Mutating a nanobody against a bacterial ester cyclase

The nanobody covers a patch of a bacterial ester cyclase made of an exposed helix face, neighbouring loops and adjacent strands, where charged side chains lie among hydrophobic ones and bare backbone. All structures and binding effects described here come from computer prediction, not from experiment.

Target sequence: MDNKMIVQRLVDEVINGRQLDVLDELCTPALAPKLRLAFMQFLEAFGDWRQTVVELVAEADTVVARFRCEGTQTGDWLGLPATGRRMRIDEVYFFRIENGRIVRLWGLEDTWTRRRQLAGEDARLGELGSLS

Starting nanobody: QVQLVESGGGLVQAGGSLRLSCAASGFTSPILLSAWYRQAPGKEREWVAAINLIFGSKKYADSVKGRFTISRDNAKNTVYLQMNSLKPEDTAVYYCYVFSDGEYWGQGTQVTVSA

The predicted pose of the binder on its target:
Amino acid sequence: MDNKMIVQRLVDEVINGRQLDVLDELCTPALAPKLRLAFMQFLEAFGDWRQTVVELVAEADTVVARFRCEGTQTGDWLGLPATGRRMRIDEVYFFRIENGRIVRLWGLEDTWTRRRQLAGEDARLGELGSLS
Amino acid sequence: QVQLVESGGGLVQAGGSLRLSCAASGFTSPILLSAWYRQAPGKEREWVAAINLIFGSKKYADSVKGRFTISRDNAKNTVYLQMNSLKPEDTAVYYCYVFSDGEYWGQGTQVTVSA
């Protein structure tokens, strides 16, 4: 299974499908329980969360993915009480994959746009990143 | 074919109660969350309550906490909204919302609370 497919399965099966046990197949034993906890907390706060893979780039052992993320905050998260407000933002994640397993990841989220949307401000996706 | 069938709306005096139902059928993917939204004339649609079908948690908008209860009948794939101590401000069209492989909305049921 190539490295891009591992990331695609993470999105389709684990995140969108809520099949958290699949993390044991896609991640190292060290990483899987950490991601399980993080995903449980997040998916509890955004019960209708959905991620779409917009772009995937792979080179050597690294996959970089841009995700389009959507959900409604129906639970408390990061000190913000549940507001029932909808968010739609992009995220970028770097995955290091060794021997067919994710060994670590690092991500950058549009936290400013997300916080404004959850606070009820009329904030659009970060269009400045699309300048051509 | 996915169907959401809402029922239980109507006219009720302030202080009264109603129970809304949303029967879901035709889903080929698991239902992950069910919710109720409402929209009063001239207002934006607002979230009222949700039940997370993966974790079992129930959440409510502040305006309805303590008066409304969301619940599920697992055998019938039906979600309920028990609305007690109704106020004229609760007058709205109530929409069933289901999240599965995408977003699904019911046609809405009218709730009218008279003074």

Residues are numbered sequentially along each chain, not by an antibody scheme. Each candidate is made from and compared with the parent sequence, meaning the best design so far. Mutations are always in the nanobody.

1. S57T, in CDR2, leaves computed binding about level. Serine and threonine both offer a hydroxyl, and both hydrogen-bond to E44 on the target helix. Elsewhere, binder K59 gains a salt bridge to target D76, while binder F99 loses touch with target W49. The extra methyl brings no evident benefit, so serine stays.

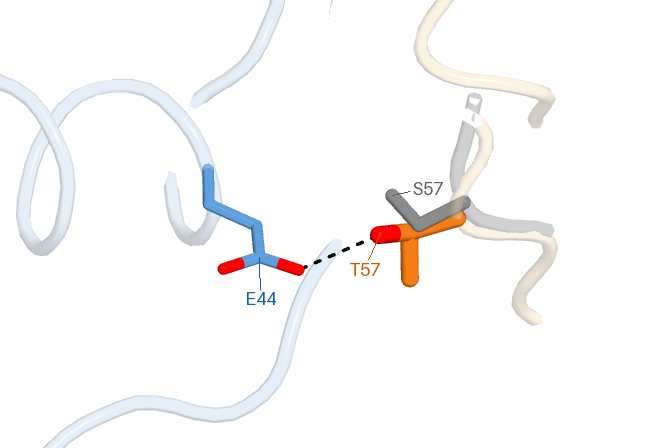
S57T beside target E44, with the old side chain in gray, the new one in orange and target residues in blue. Dashes in these pictures mark polar contacts in a single prediction; the description keeps to bonds found in a majority of the models.

2. N52Y in CDR2 and E103Y in CDR3 together make no appreciable predicted difference. N52 only grazes the target, whereas Y52 lies against E44 and G47 and hydrogen-bonds to T74 and the E44 backbone. Y103 gives up a salt bridge to target R86 and an unfavorable approach to D48, forming hydrogen bonds to R86 and the D48 backbone instead. More contacts need not mean a better design, and neither mutation is kept.

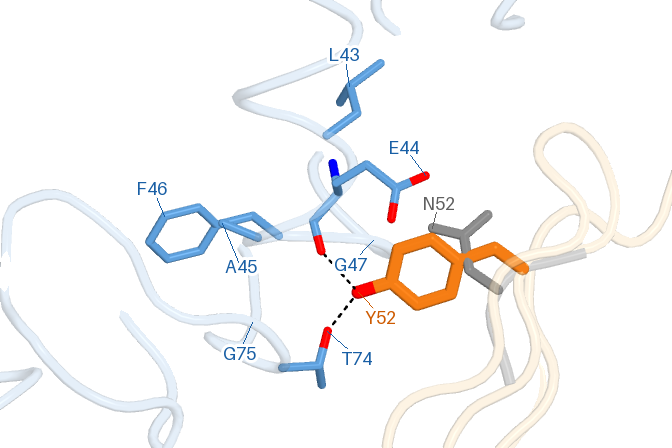
N52Y with the target stretch from L43 to G47, plus T74 and G75.

3. F55R, in CDR2, gives a large predicted loss. The parent's phenylalanine rests on M40, L43 and E44 of the target helix, but with arginine the model cannot place the nanobody reliably. Although E44 might seem to invite a positive charge, this spot probably needs a hydrophobic group to cover the methionine and leucine. F55 is retained.

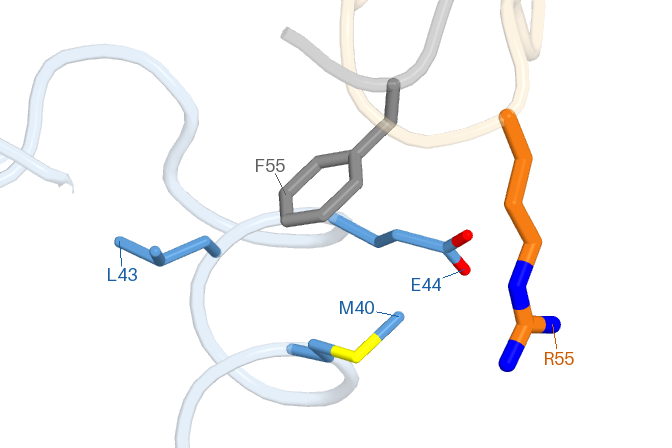
F55R with target M40, L43 and E44.

4. With L33I in CDR1 and F99L in CDR3, the candidate is a far poorer predicted binder and is discarded. In the parent, L33 touches target G47 and F99 lies across D48, W49 and R50. The candidate has no dependable bound arrangement. Losing the flat ring or branching nearer the backbone at 33 could each spoil the fit, and the pair cannot tell us which.

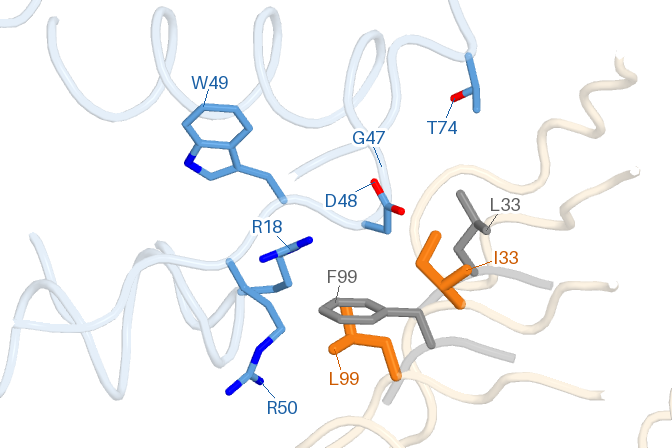
F99L and L33I with target R18, G47 to R50, and T74.

5. Combining L33W in CDR1 with K59H in CDR2 raises computed binding. Tryptophan extends leucine's contact with target G47 to D48 and T74. Where lysine simply leans on target T74, histidine hydrogen-bonds to its backbone and also reaches G75. Binder Y97 loses its hydrogen bond to D48, but fuller engagement of the T74 loop may outweigh that. The credit cannot be divided, and both mutations enter the parent sequence.

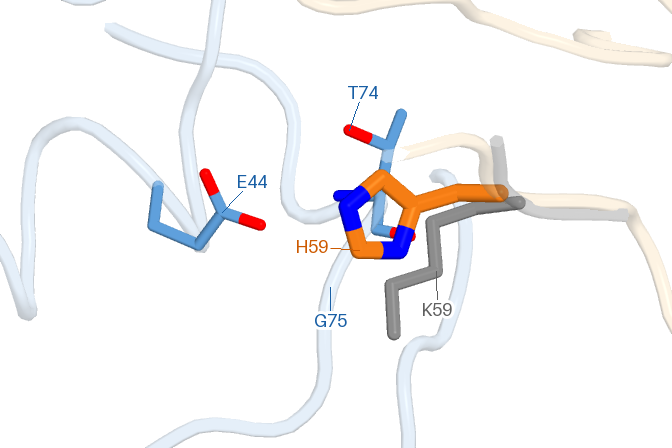
K59H with target E44, T74 and G75.

6. F99Y, in CDR3, is inferior by the score. Phenylalanine here sits against target D48 and W49, while tyrosine contacts R18, D48 and R50 and hydrogen-bonds to the W49 backbone. The longer set of contacts does not explain the decline, though burying a hydroxyl may cost more than its bond repays. Phenylalanine remains.

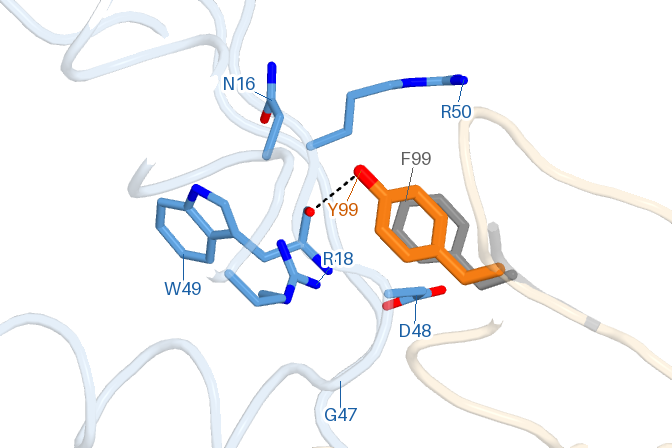
F99Y with target N16, R18 and G47 to R50.

7. H59S brings a predicted gain. Serine preserves the hydrogen bond to the target's T74 backbone while giving up histidine's packing on T74 and G75, and the nanobody's framework residue W47 now reaches target A82. A small polar side chain may make the useful bond while letting its neighbours settle closer. S59 is carried forward.

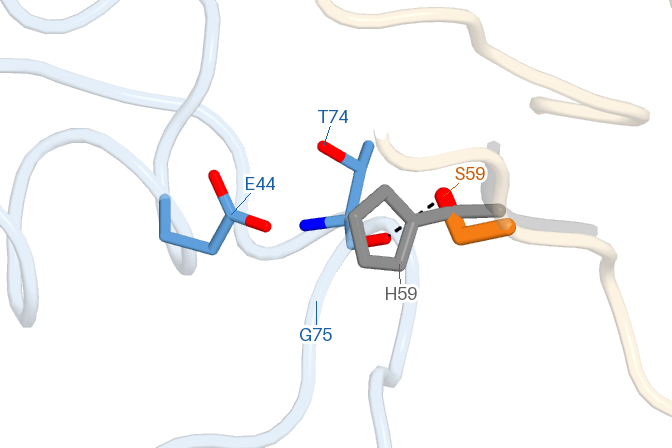
H59S with target E44, T74 and G75.

8. W33Q makes a better predicted binder. Tryptophan spreads over target G47, D48 and T74, whereas glutamine keeps the G47 contact and hydrogen-bonds to T74. Binder W47 and A50 gain contacts with target T83 and T74 respectively, and binder N52 bonds to the L43 backbone. The slimmer, polar side chain seems to allow closer seating across the site. This candidate becomes the parent sequence.

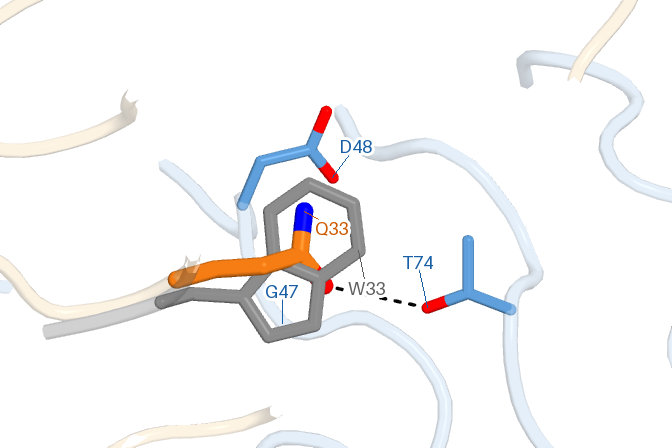
W33Q with target G47, D48 and T74.

9. Computed binding goes down sharply with A50Y, in CDR2. Alanine fits against target T74, and tyrosine reaches G47 as well. However, two hydrogen bonds disappear, from binder Q33 to T74 and from binder N52 to the L43 backbone. The ring probably crowds a tight space and displaces its neighbours, so it is rejected.

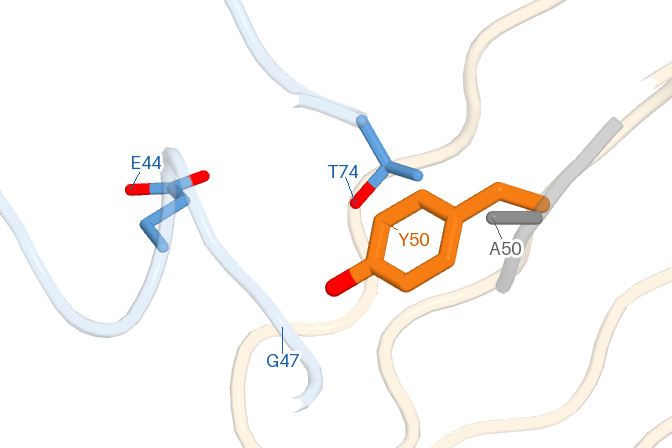
A50Y with target E44, G47 and T74.

10. A50E is also far inferior by the score. In place of alanine's contact with target T74, the prediction offers no trustworthy complex. Glutamate would likely bury a charge close to the acidic target residue E44. Together with the tyrosine result, this suggests that position 50 has room for little more than a methyl group, and alanine stays.

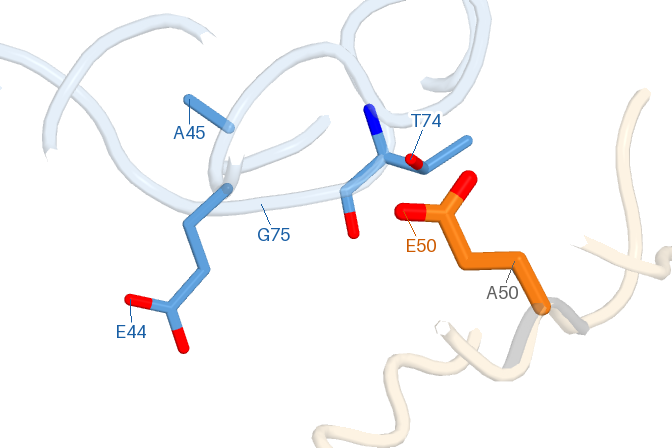
A50E overlaid on the parent's pose, with target E44, A45, T74 and G75.

11. Pairing I54E in CDR2 with E103Y produces a large predicted loss. Like isoleucine, glutamate lies against target R18, but it forms no salt bridge there. Y103 trades the salt bridge to target R86 for a hydrogen bond and packs against D48 and R50. Since E103Y appeared without harm in candidate 2, suspicion falls on the unpaired charge at 54, although the differing backgrounds leave this unproven. Both are dropped.

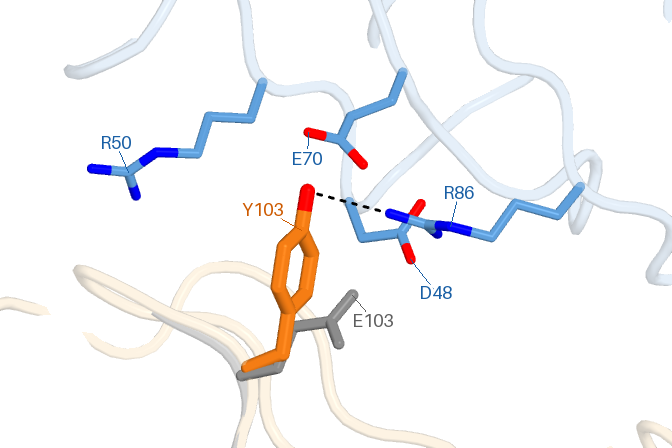
E103Y with target D48, R50, E70 and R86.

12. I54D with Y97R, in CDR3, yields a poorer predicted binder. Each makes a salt bridge, D54 to target R18 and R97 to target D48. Yet R97 replaces tyrosine's hydrogen bond to D48 and sits near the positive target R86. Binder S57 also loses its bond to E44, and binder N52 switches from the L43 backbone to that of E44. Exposed salt bridges often earn little against water, and these may not cover the costs. The parent sequence stands.

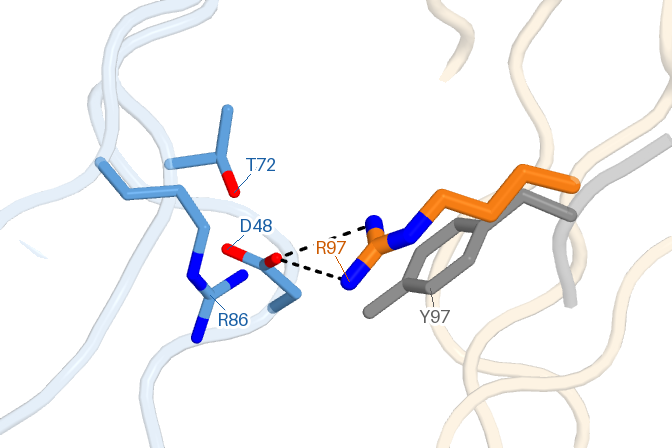
Y97R with target D48, T72 and R86.

13. E103D leaves the score essentially unchanged. The shorter acid pairs with target R50 instead of R86 and remains close to the like-charged D48, while binder Y97 loses its hydrogen bond to D48. Either arginine appears to serve as a partner, and glutamate is kept.

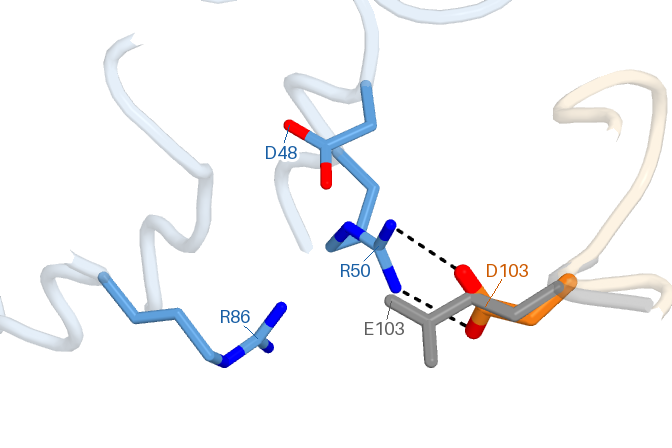
E103D with target D48, R50 and R86.

14. Computed binding goes up when Q33H and I54V are made together. Histidine gives up glutamine's hydrogen bond to target T74 but packs against G47, D48 and T74, as tryptophan does with a much larger ring. Valine maintains isoleucine's contact with target R18, and binder N52 adds a bond to the E44 backbone. Compact side chains may fit this surface more snugly, though neither mutation is tested alone. Both pass into the parent sequence.

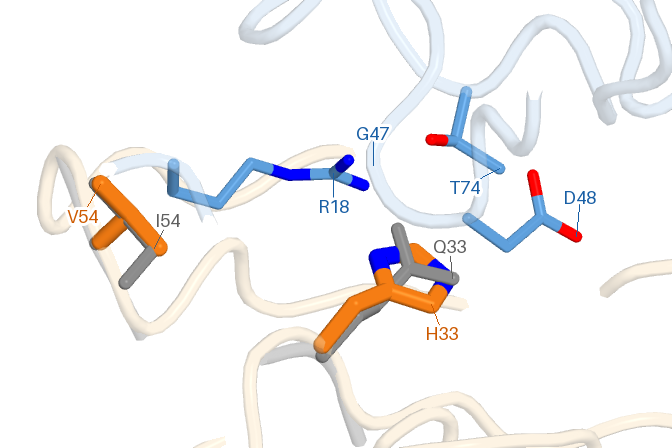
Q33H and I54V with target R18, G47, D48 and T74.

15. Y97P results in a predicted loss. Tyrosine packs against target D48 and hydrogen-bonds to it, whereas proline makes no lasting contact with the target. Binder N52 also loses its bond to the E44 backbone. Besides lacking reach and a hydroxyl, proline may distort the strand leading into CDR3. Tyrosine stays.

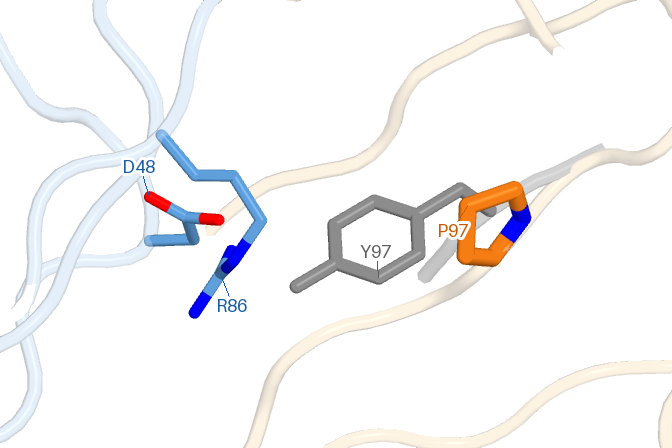
Y97P with target D48 and R86.

16. N52R with S59Q gives a much poorer predicted binder and is set aside. In the parent, N52 bonds to the target backbone at L43 and E44, and S59 does so at T74. With both lengthened, no convincing complex emerges. Overreaching these short-range bonds is a possible cause, but the larger Y52 and H59 are both accommodated in earlier candidates, so size alone is an incomplete explanation and neither mutation can be singled out.

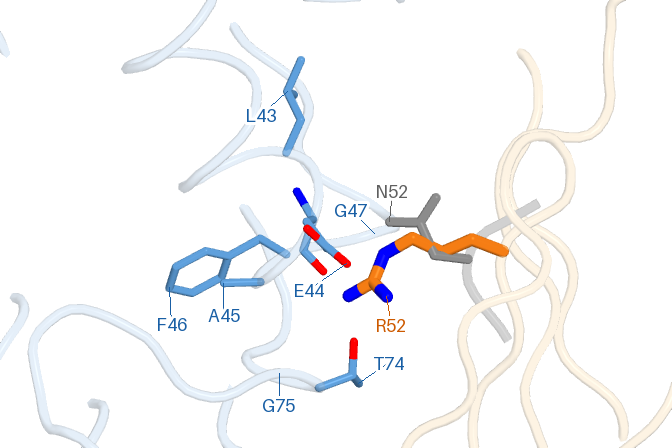
N52R overlaid on the parent's pose, with target L43 to G47, T74 and G75.

The best design overall is candidate 14, which differs from the start by L33H, I54V and K59S. It is a far better predicted binder than the starting nanobody, and its interface is modelled with confidence.

Final sequence: QVQLVESGGGLVQAGGSLRLSCAASGFTSPILHSAWYRQAPGKEREWVAAINLVFGSKSYADSVKGRFTISRDNAKNTVYLQMNSLKPEDTAVYYCYVFSDGEYWGQGTQVTVSA

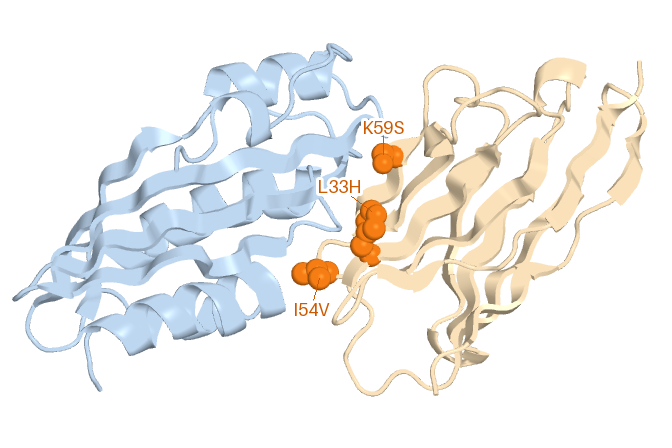
The whole final complex, with the target in pale blue, the nanobody in pale orange and side chains that differ from the start as orange spheres.

On the target helix, the predictions favor a hydrophobic ring at binder position 55, covering L20, M40, L43 and E44. Beside it, binder N52 bonds to the backbone and a hydroxyl at 57 meets the E44 side chain. Around target T74, they favor compact residues: histidine at 33, alanine at 50 and serine at 59, with framework W47 lying across T74 and A82 to G84.

Binder L32 and a modest hydrophobic residue at 54 cover target R18. Along target D48 to R50, the preferred binder residues are tyrosine at 97 and phenylalanine at 99, supported by a backbone hydrogen bond from D101 to R50. Position 103 is more tolerant, accepting either acid.

The predictions argue against arginine at 55, bulk or charge at 50, an added hydroxyl at 99 and proline at 97. Acids at 54, arginine at 52 or 97, and leucine at 99 also accompany predicted losses, though only alongside other mutations. Overall, close fit and well-placed hydrogen bonds fare better on this surface than added charge pairs.